# A nanobody against a Hypocreales Fido domain protein

The target is a Fido domain-containing protein from the fungal order Hypocreales, and the sequence may represent just one of its domains. The site spans helices and adjoining loops, mixing hydrophobic and charged side chains.

Target sequence: MSASVFRFLTTKQVKRLYDAHIARVQPTQPTYLESATYSPQQHKRYGEQDLFRLAGVLAQKIILNHAYQDGNKRISLLAADIFLKINGYQLQSELFYSRRPRPAATERPRRCCNDPVGR

Starting nanobody (VHH): QVQLVESGGGSAQPGGSLRLSCAVSGSLKNIPSMGWFRQAPGKQRELVARIFEVLDIENYADSVKGRFTISRDNGWNTVYLQSNSLKPEDSAVYYCNVARGLRRHGTYENYWGQGTQVTVSS

Predicted structure:
Amino acid sequence: MSASVFRFLTTKQVKRLYDAHIARVQPTQPTYLESATYSPQQHKRYGEQDLFRLAGVLAQKIILNHAYQDGNKRISLLAADIFLKINGYQLQSELFYSRRPRPAATERPRRCCNDPVGR
Amino acid sequence: QVQLVESGGGSAQPGGSLRLSCAVSGSLKNIPSMGWFRQAPGKQRELVARIFEVLDIENYADSVKGRFTISRDNGWNTVYLQSNSLKPEDSAVYYCNVARGLRRHGTYENYWGQGTQVTVSS
């Protein structure tokens, strides 16, 4: 694929992610959520071609627009991550991993027999 | 804690098929994606297929589009990779992956199976 044709999350999809992974509540400001979820398409239309910058726009707008009573940071990061992934990006755990060690740490201690991930 | 057990690997002729299975057990809450990766000798691990069940979205590497299909059992926490029209280039260790999502700081924990070898004769 030579053109920058990206798949964008819809407001409905972001709400489904929130319901499934954070809490089963509706946004308190649904039009703010719509505005946030549409923002990456607008930036793309005005010339932004970097998938990671578009993911950042999505996360930032979800946070700044504060469409839910709670969990806006969590949904912003989940949505941005999913946006990257549905567009074919593989997140190497080391590239996006928290600086703090995680149990899956996160693959290094799993160098034995069944650690397939280069680290 | 999530545990992954792969099966279904083996040898195949070019043009043949294999069906890989991944049994997922443990806490299944907060799993936004499940998928298959593969690693051939001397190469980096690469995404083969990924499913986002909540979104009804599937992604495939360009090299397997039209040949491989990812799917899930309804409610049984098994992820499948139907691998058709196999080529020698598909030879690799295939790993099941579950990304278990966001706790505090919006990070994922990645869980991996032990891997299952797929060998397609040249």
């Amino acid at each position: 694929m030579s053109a920058s044709v990206f798949r964008f999350l819809t407001t409905k999809q972001v709400k489904r992610l929130y319901d499934a992974h954070i809490a089963r509540v509706q946004p308190t400001q649904p039009t703010y959520l719509e505005s946030a979820t549409y923002s990456p398409q607008q930036h793309k239309r005005y010339g932004e071609q970097d998938l990671f910058r578009l993911a950042g726009v999505l996360a930032q707008k979800i946070i700044l627009n504060h469409a839910y009573q709670d969990g806006n940071k969590r949904i912003s990061l989940l949505a941005a991550d999913i946006f990257l992934k549905i567009n074919g990006y593989q997140l190497q755990s080391e590239l996006f991993y928290s600086r703090r060690p995680r149990p899956a740490a996160t693959e290094r201690p799993r160098r034995c027999c069944n650690d397939p991930v280069g680290r | 804690q999530v545990q992954l057990v792969e099966s279904g690997g083996g040898s195949a002729q070019p043009g043949g098929s294999l069906r890989l299975s991944c049994a997922v057990s443990g806490s299944l809450k907060n799993i936004p994606s499940m998928g298959w990766f593969r690693q051939a000798p001397g190469k980096q691990r690469e995404l083969v297929a990924r499913i986002f069940e909540v979104l009804d979205i599937e992604n495939y590497a360009d090299s397997v589009k039209g040949r491989f299909t990812i799917s899930r059992d309804n409610g049984w926490n098994t992820v499948y990779l139907q691998s058709n029209s196999l080529k020698p280039e598909d030879s690799a260790v295939y790993y099941c992956n579950v990304a278990r999502g966001l706790r505090r700081h919006g990070t994922y924990e990645n869980y991996w199976g032990q891997g299952t070898q797929v060998t397609v004769s040249s």

All structures and binding effects described here are predicted by computation, not measured in a laboratory. Numbering runs sequentially along each chain and follows no antibody scheme. Each variant is made from the running best and compared with it. Target residues are marked as such, and all others belong to the binder.

## The CDR3 and CDR2 surfaces

What happens when G101Y puts a tyrosine in CDR3, where glycine makes no lasting contact with the target?

Predicted affinity increases, and G101Y is carried forward. Y101 lies against target H21 and L78. The binder shifts, giving up the N30 hydrogen bond to target H21 and the L102 contact with target L78. An aromatic ring suits both histidine and leucine as neighbors, and the surface it covers probably outweighs those losses.

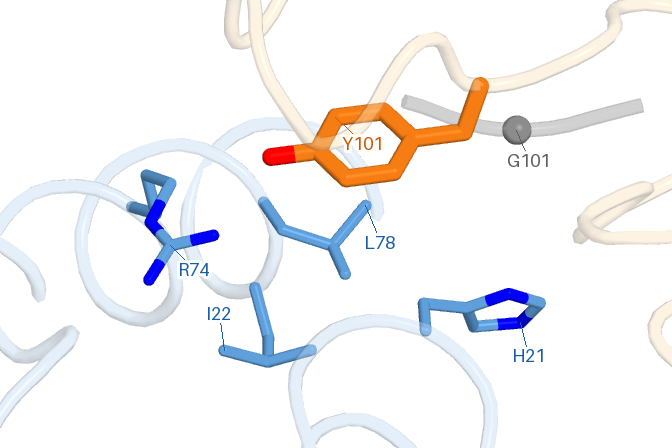
G101Y with target H21, I22, R74 and L78, showing the old side chain in gray, the new one in orange and target residues in blue. Throughout, dashed lines are the polar contacts of just the one model drawn; the description keeps to bonds found in a majority of the models.

In CDR2, I57 rests against target R7 and I86. What does I57V, which removes one carbon, do?

The variant scores about level with the running best, so I57 stays. Valine keeps target I86 but no longer reaches target R7. The shifted binder also takes R50 away from the like charge of target K85, which may offset the lost packing.

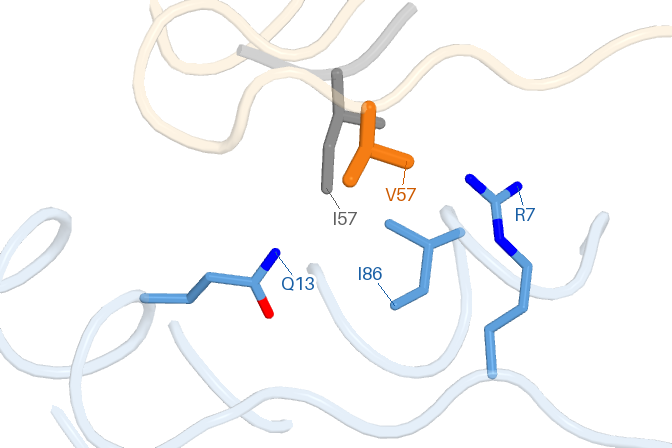
I57V with target R7, Q13 and I86.

Y111 in CDR3 has no consistent partner on the target. How does Y111I fare?

Predicted affinity is essentially unchanged, and Y111 stays. Isoleucine finds no partner either, so in this arrangement the position seems to contribute little.

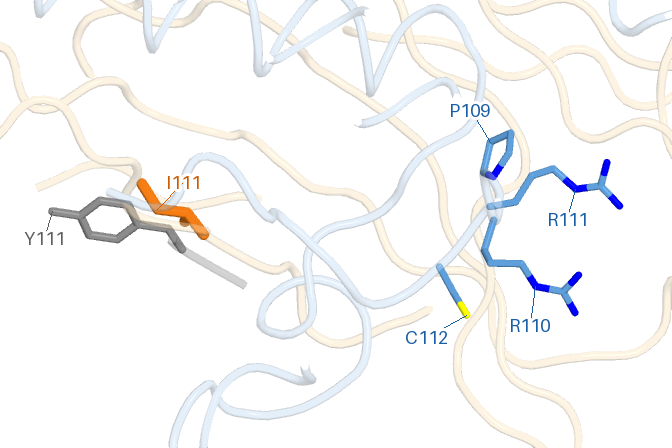
Y111I with target P109, R110, R111 and C112.

## Around target K85 and I86

R50 in CDR2 forms a salt bridge with target E94 and lies along target K85, bringing like charges close together. What follows from R50F?

The two designs perform alike in silico, and R50 is retained. Phenylalanine still packs against target K85, with neither the repulsion nor the salt bridge. As the binder moves, its gains include an S33 hydrogen bond to target K85, while I57 leaves target R7 and I86. These effects appear to cancel.

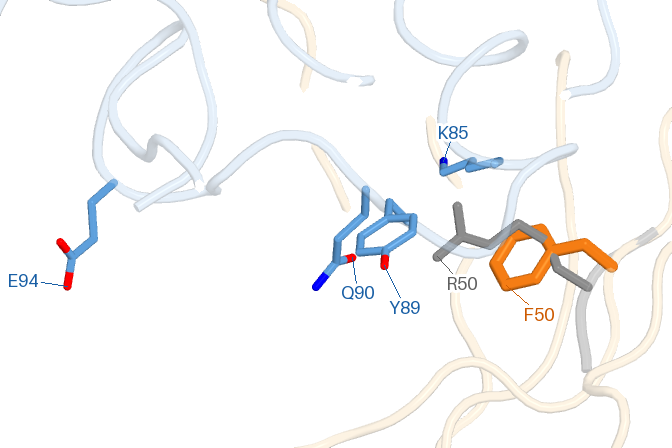
R50F with target K85, Y89, Q90 and E94.

What about R50K, which keeps the charge of the arginine that meets target K85 and E94?

It scores about the same as the running best and is not adopted. Lysine only grazes target Q90, but N59 gains hydrogen bonds to target R7 and the backbone of target K85. The repositioned binder may thus recover elsewhere what it loses with the arginine.

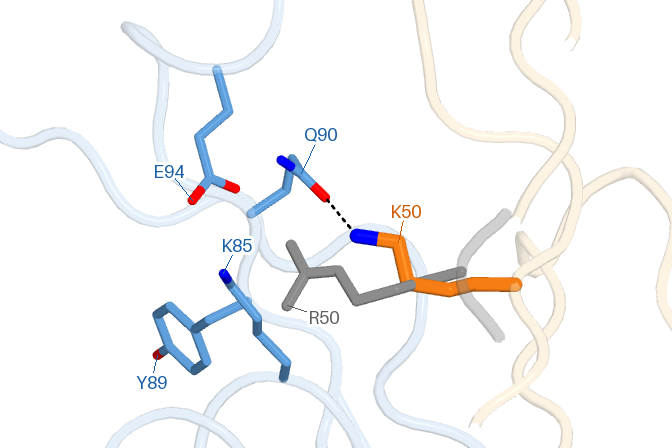
R50K with target K85, Y89, Q90 and E94.

I57P replaces the isoleucine that contacts target R7 and I86 with proline. How does the design respond?

It underperforms in silico, so I57 remains. Proline makes only glancing contact with target R7 and loses target I86. Since valine keeps target I86 and is tolerated, that loss may matter, as may the constraint proline places on the CDR2 backbone.

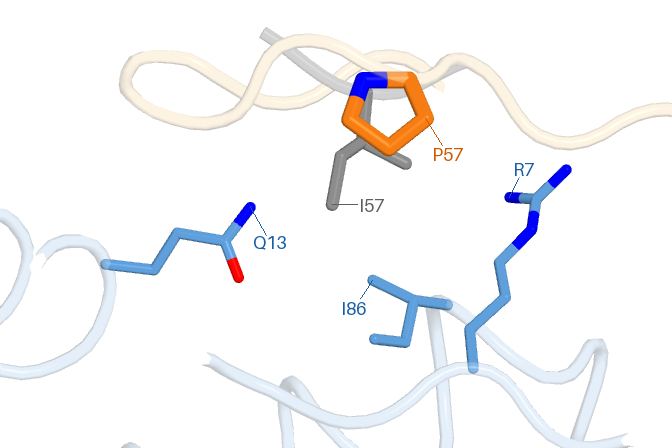
I57P with target R7, Q13 and I86.

## Around target H21

Y101 covers target H21 and L78. What is the effect of Y101Q?

Predicted affinity decreases, and Y101 is kept. Glutamine contacts target L78 but not target H21. The binder's shift also breaks the R50 salt bridge to target E94 and brings R103 near the like charge of target R74. With tyrosine ahead of both glycine and glutamine, this patch probably favors a broad ring.

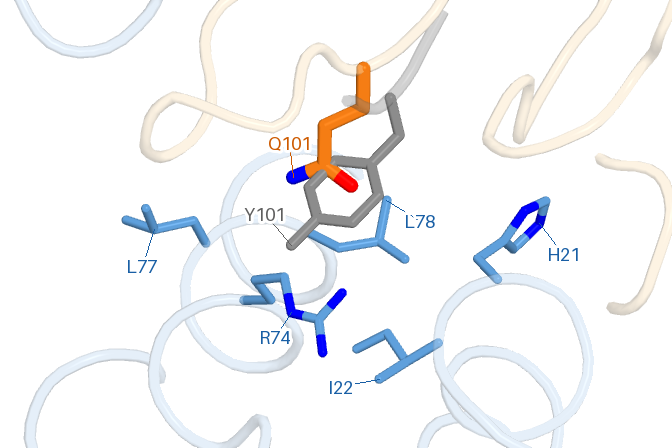
Y101Q with target H21, I22, R74, L77 and L78.

V54 in CDR2 leans on target R16. What comes of V54T, which swaps a methyl group for a hydroxyl?

The variant is superior by the score and becomes the running best. T54 sits against target A20, and N30 now both packs against and hydrogen bonds to target H21. R50 loses its salt bridge to target E94, but escapes the charge of target K85 and bonds to that residue's backbone. Threonine shows no hydrogen bond of its own here, so the benefit may come from how the whole binder settles.

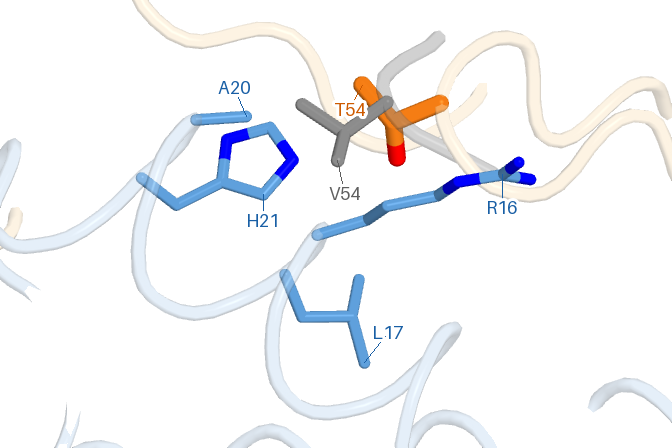
V54T with target R16, L17, A20 and H21.

In CDR1, I31 only brushes target H21. Does I31V make a difference?

It scores below the running best, and I31 stays. Valine brushes the same histidine and the binder holds its position, though T54 loses contact with target A20. The contacts at position 31 do not explain the result.

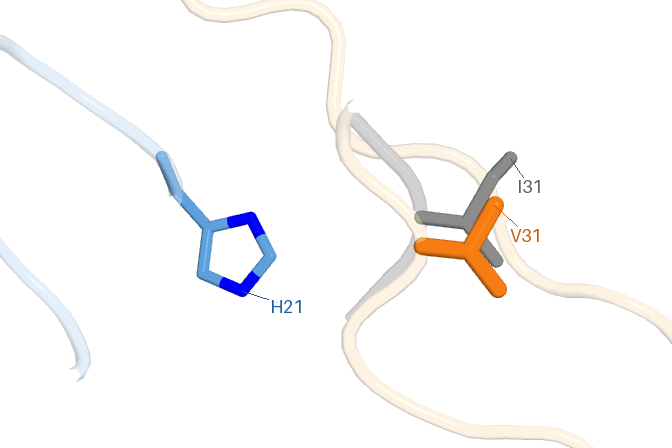
I31V with target H21.

## The target loops and the edge near target I86

In the current running best, Y111 lightly touches target S98 and R99. What does Y111I do in this setting?

This time the variant is inferior by the score, so Y111 remains. Isoleucine has no stable contact. N30 stops packing against target H21, and R50 trades its bond to the backbone of target K85 for the salt bridge with target E94. This partly undoes the arrangement that came with V54T, which may be why a previously neutral change now carries a cost.

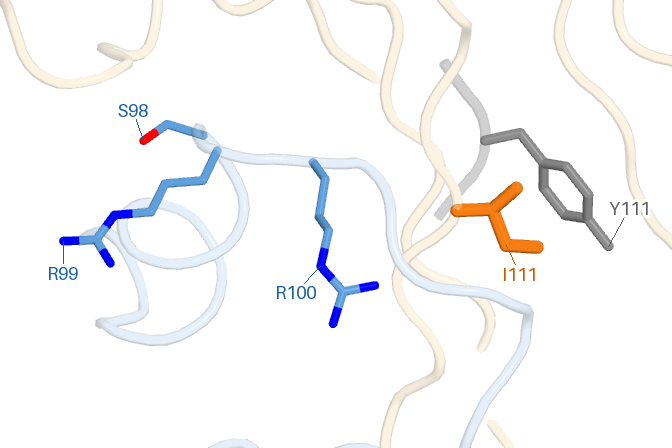
Y111I with target S98, R99 and R100.

N59 in CDR2 packs against target I86. How does N59E, which adds a negative charge, compare?

Predicted affinity decreases, and N59 is retained. Glutamate merely skims target K85, I86 and G88, forming no salt bridge. R50 loses its bond to the backbone of target K85 and again approaches that lysine's charge. A likely reading is that the longer, charged side chain disturbs the fit without finding a partner.

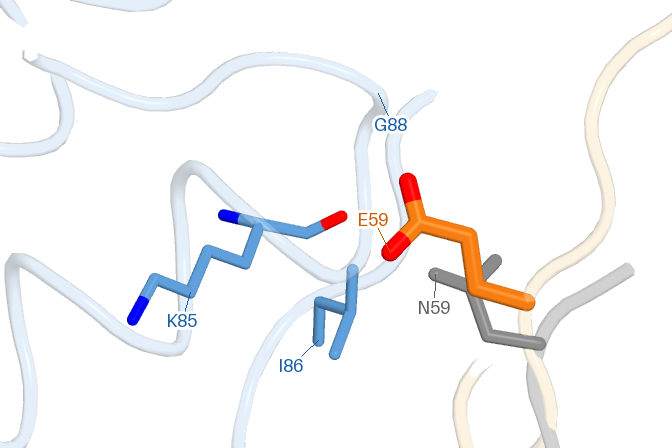
N59E with target K85, I86 and G88.

I57 still lies against target R7 and I86. What happens when I57L moves the branch point of its side chain?

There is little difference by the score, and I57 stays. Leucine has only faint contact with target R7, Q13 and I86, and W112 leaves target Y97. However, the E58 backbone bonds to target R7, and E109 forms a salt bridge with target R99. These gains may explain why leucine is tolerated despite loose packing, whereas proline is not.

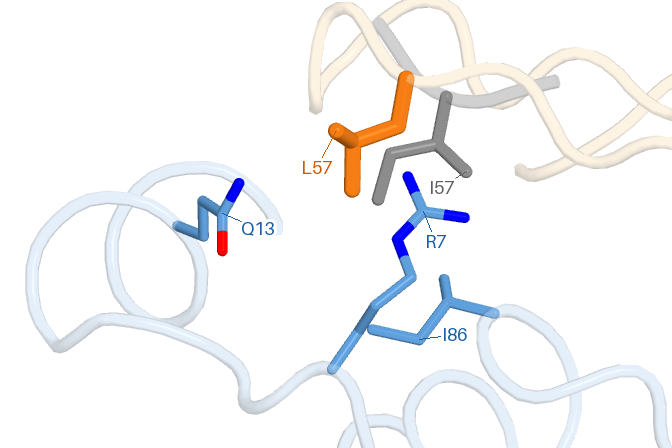
I57L with target R7, Q13 and I86.

## CDR2 and the target helices

L55 in CDR2 contacts target Q13 and L17, while H105 in CDR3 just reaches target R119. What does L55I/H105A do?

The variant outperforms the running best in silico, and both changes are carried forward. I55 keeps leucine's partners and adds a hydrogen bond from its backbone to target Q13, while A105 has no lasting contact. T54 moves from target A20 onto target R16 and L17 and hydrogen bonds to target H21, which Y101 leaves. Isoleucine branches close to the backbone and may seat CDR2 more snugly, but this variant alone cannot apportion the credit.

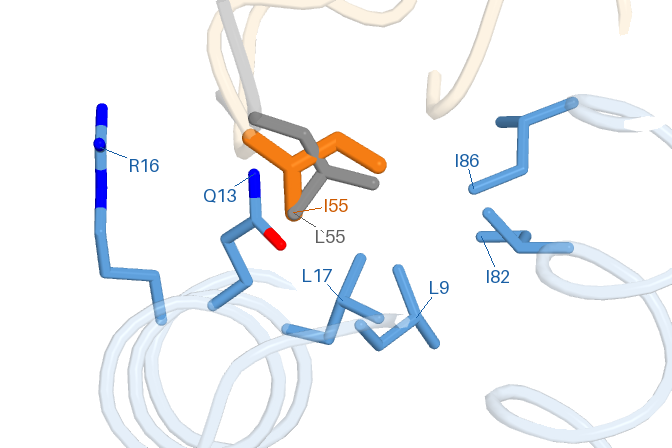
L55I with target L9, Q13, R16, L17, I82 and I86.

I55 now packs against target Q13 and L17 and bonds to the former through its backbone. What does I55L do with A105 left in place?

It scores below the running best, so I55 stays. Leucine retains the packing but not the backbone bond, and T54 loses its hold on target R16, L17 and H21. This comparison isolates a contribution from isoleucine, probably through positioning the backbone and the neighboring threonine. It does not establish whether H105A helps.

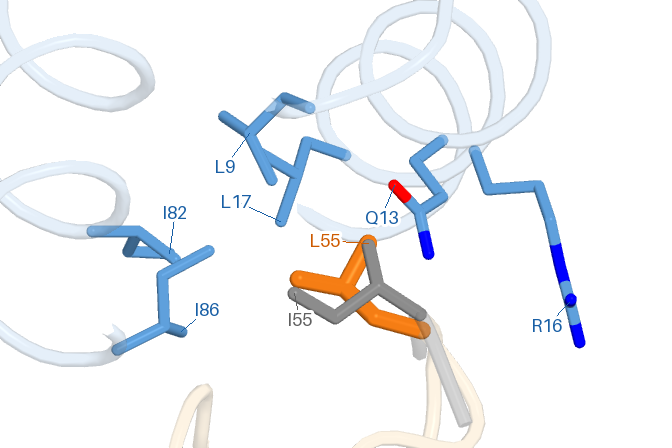
I55L with target L9, Q13, R16, L17, I82 and I86.

R50 now lies along target K85 and hydrogen bonds to its backbone. What is the result of R50S?

Predicted affinity decreases sharply, and R50 is kept. Serine makes no sustained contact, F37 parts from target L95, and I57 parts from target R7. Phenylalanine and lysine are tolerated in an earlier design, so side-chain size may matter more than charge, although the different backgrounds limit that comparison.

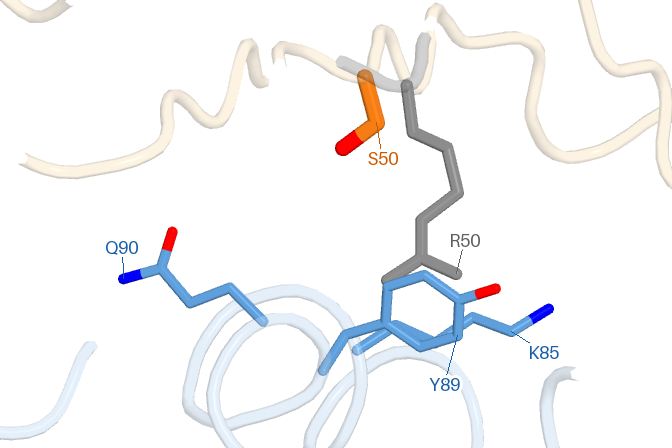
R50S with target K85, Y89 and Q90.

P32 in CDR1 rests on target H21, and I55 engages target Q13 and L17. How does P32I/I55L perform?

It underperforms in silico, and neither change is adopted. I32 still meets target H21, and Y101 regains that histidine while N30 stops packing against it. L55 again lacks the backbone bond, and T54 comes off target R16 and L17. Because I55L is unfavorable alone, it could account for the outcome, leaving the effect of P32I unresolved.

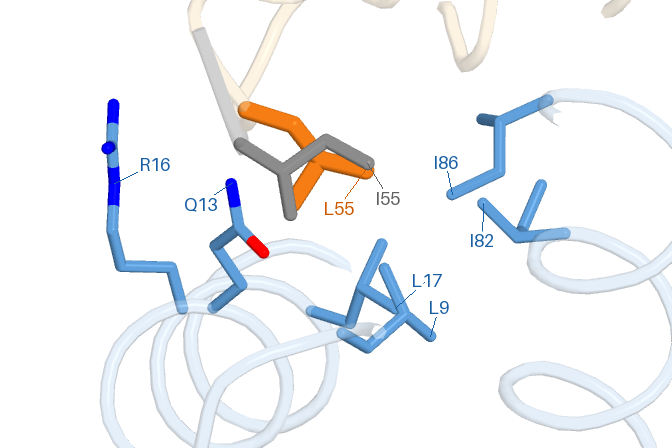
I55L with target L9, Q13, R16, L17, I82 and I86.

## The interface as a whole

The overall best design is G101Y/V54T/L55I/H105A. It scores far above the starting nanobody, and its interface is predicted with confidence.

Final sequence: QVQLVESGGGSAQPGGSLRLSCAVSGSLKNIPSMGWFRQAPGKQRELVARIFETIDIENYADSVKGRFTISRDNGWNTVYLQSNSLKPEDSAVYYCNVARYLRRAGTYENYWGQGTQVTVSS

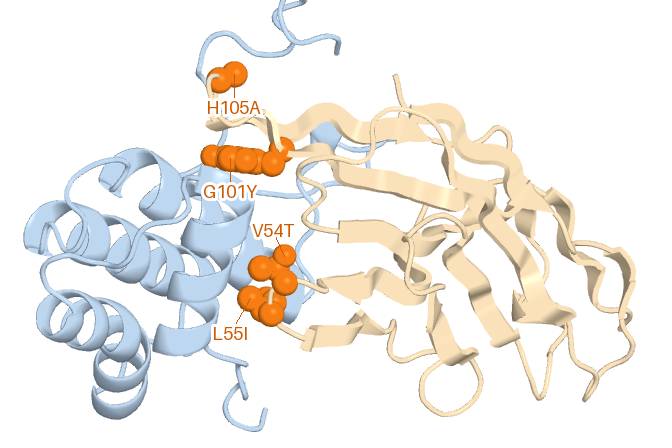
The final complex, with the target in pale blue, the binder in pale orange and the side chains that differ from the start as orange spheres.

Along the target helix from Q13 to H21, the predictions favor threonine at binder position 54, offering both packing and a hydrogen bond, and isoleucine over leucine at 55. In CDR3 they favor an aromatic tyrosine at 101, which ends up against target I22 and L78. Position 50 appears to need a large side chain near target K85, while 57 accepts isoleucine, valine or leucine.

Other residues support the modelled interface but are untested by substitution. N30 bonds to target H21, F52 covers target I82, K85 and I86, D56 pairs with target R16, and Y108 bonds to target D81. Framework residues F37 and W112 meet target L95.

The predictions disfavor serine at 50, proline at 57, glutamate at 59 and glutamine at 101, as well as I31V and, once T54 is present, Y111I. Overall, they favor a binder that covers the hydrophobic parts of these helices with aromatic and branched side chains, while keeping its hydrogen bonds to target Q13, target H21 and the backbone of target K85.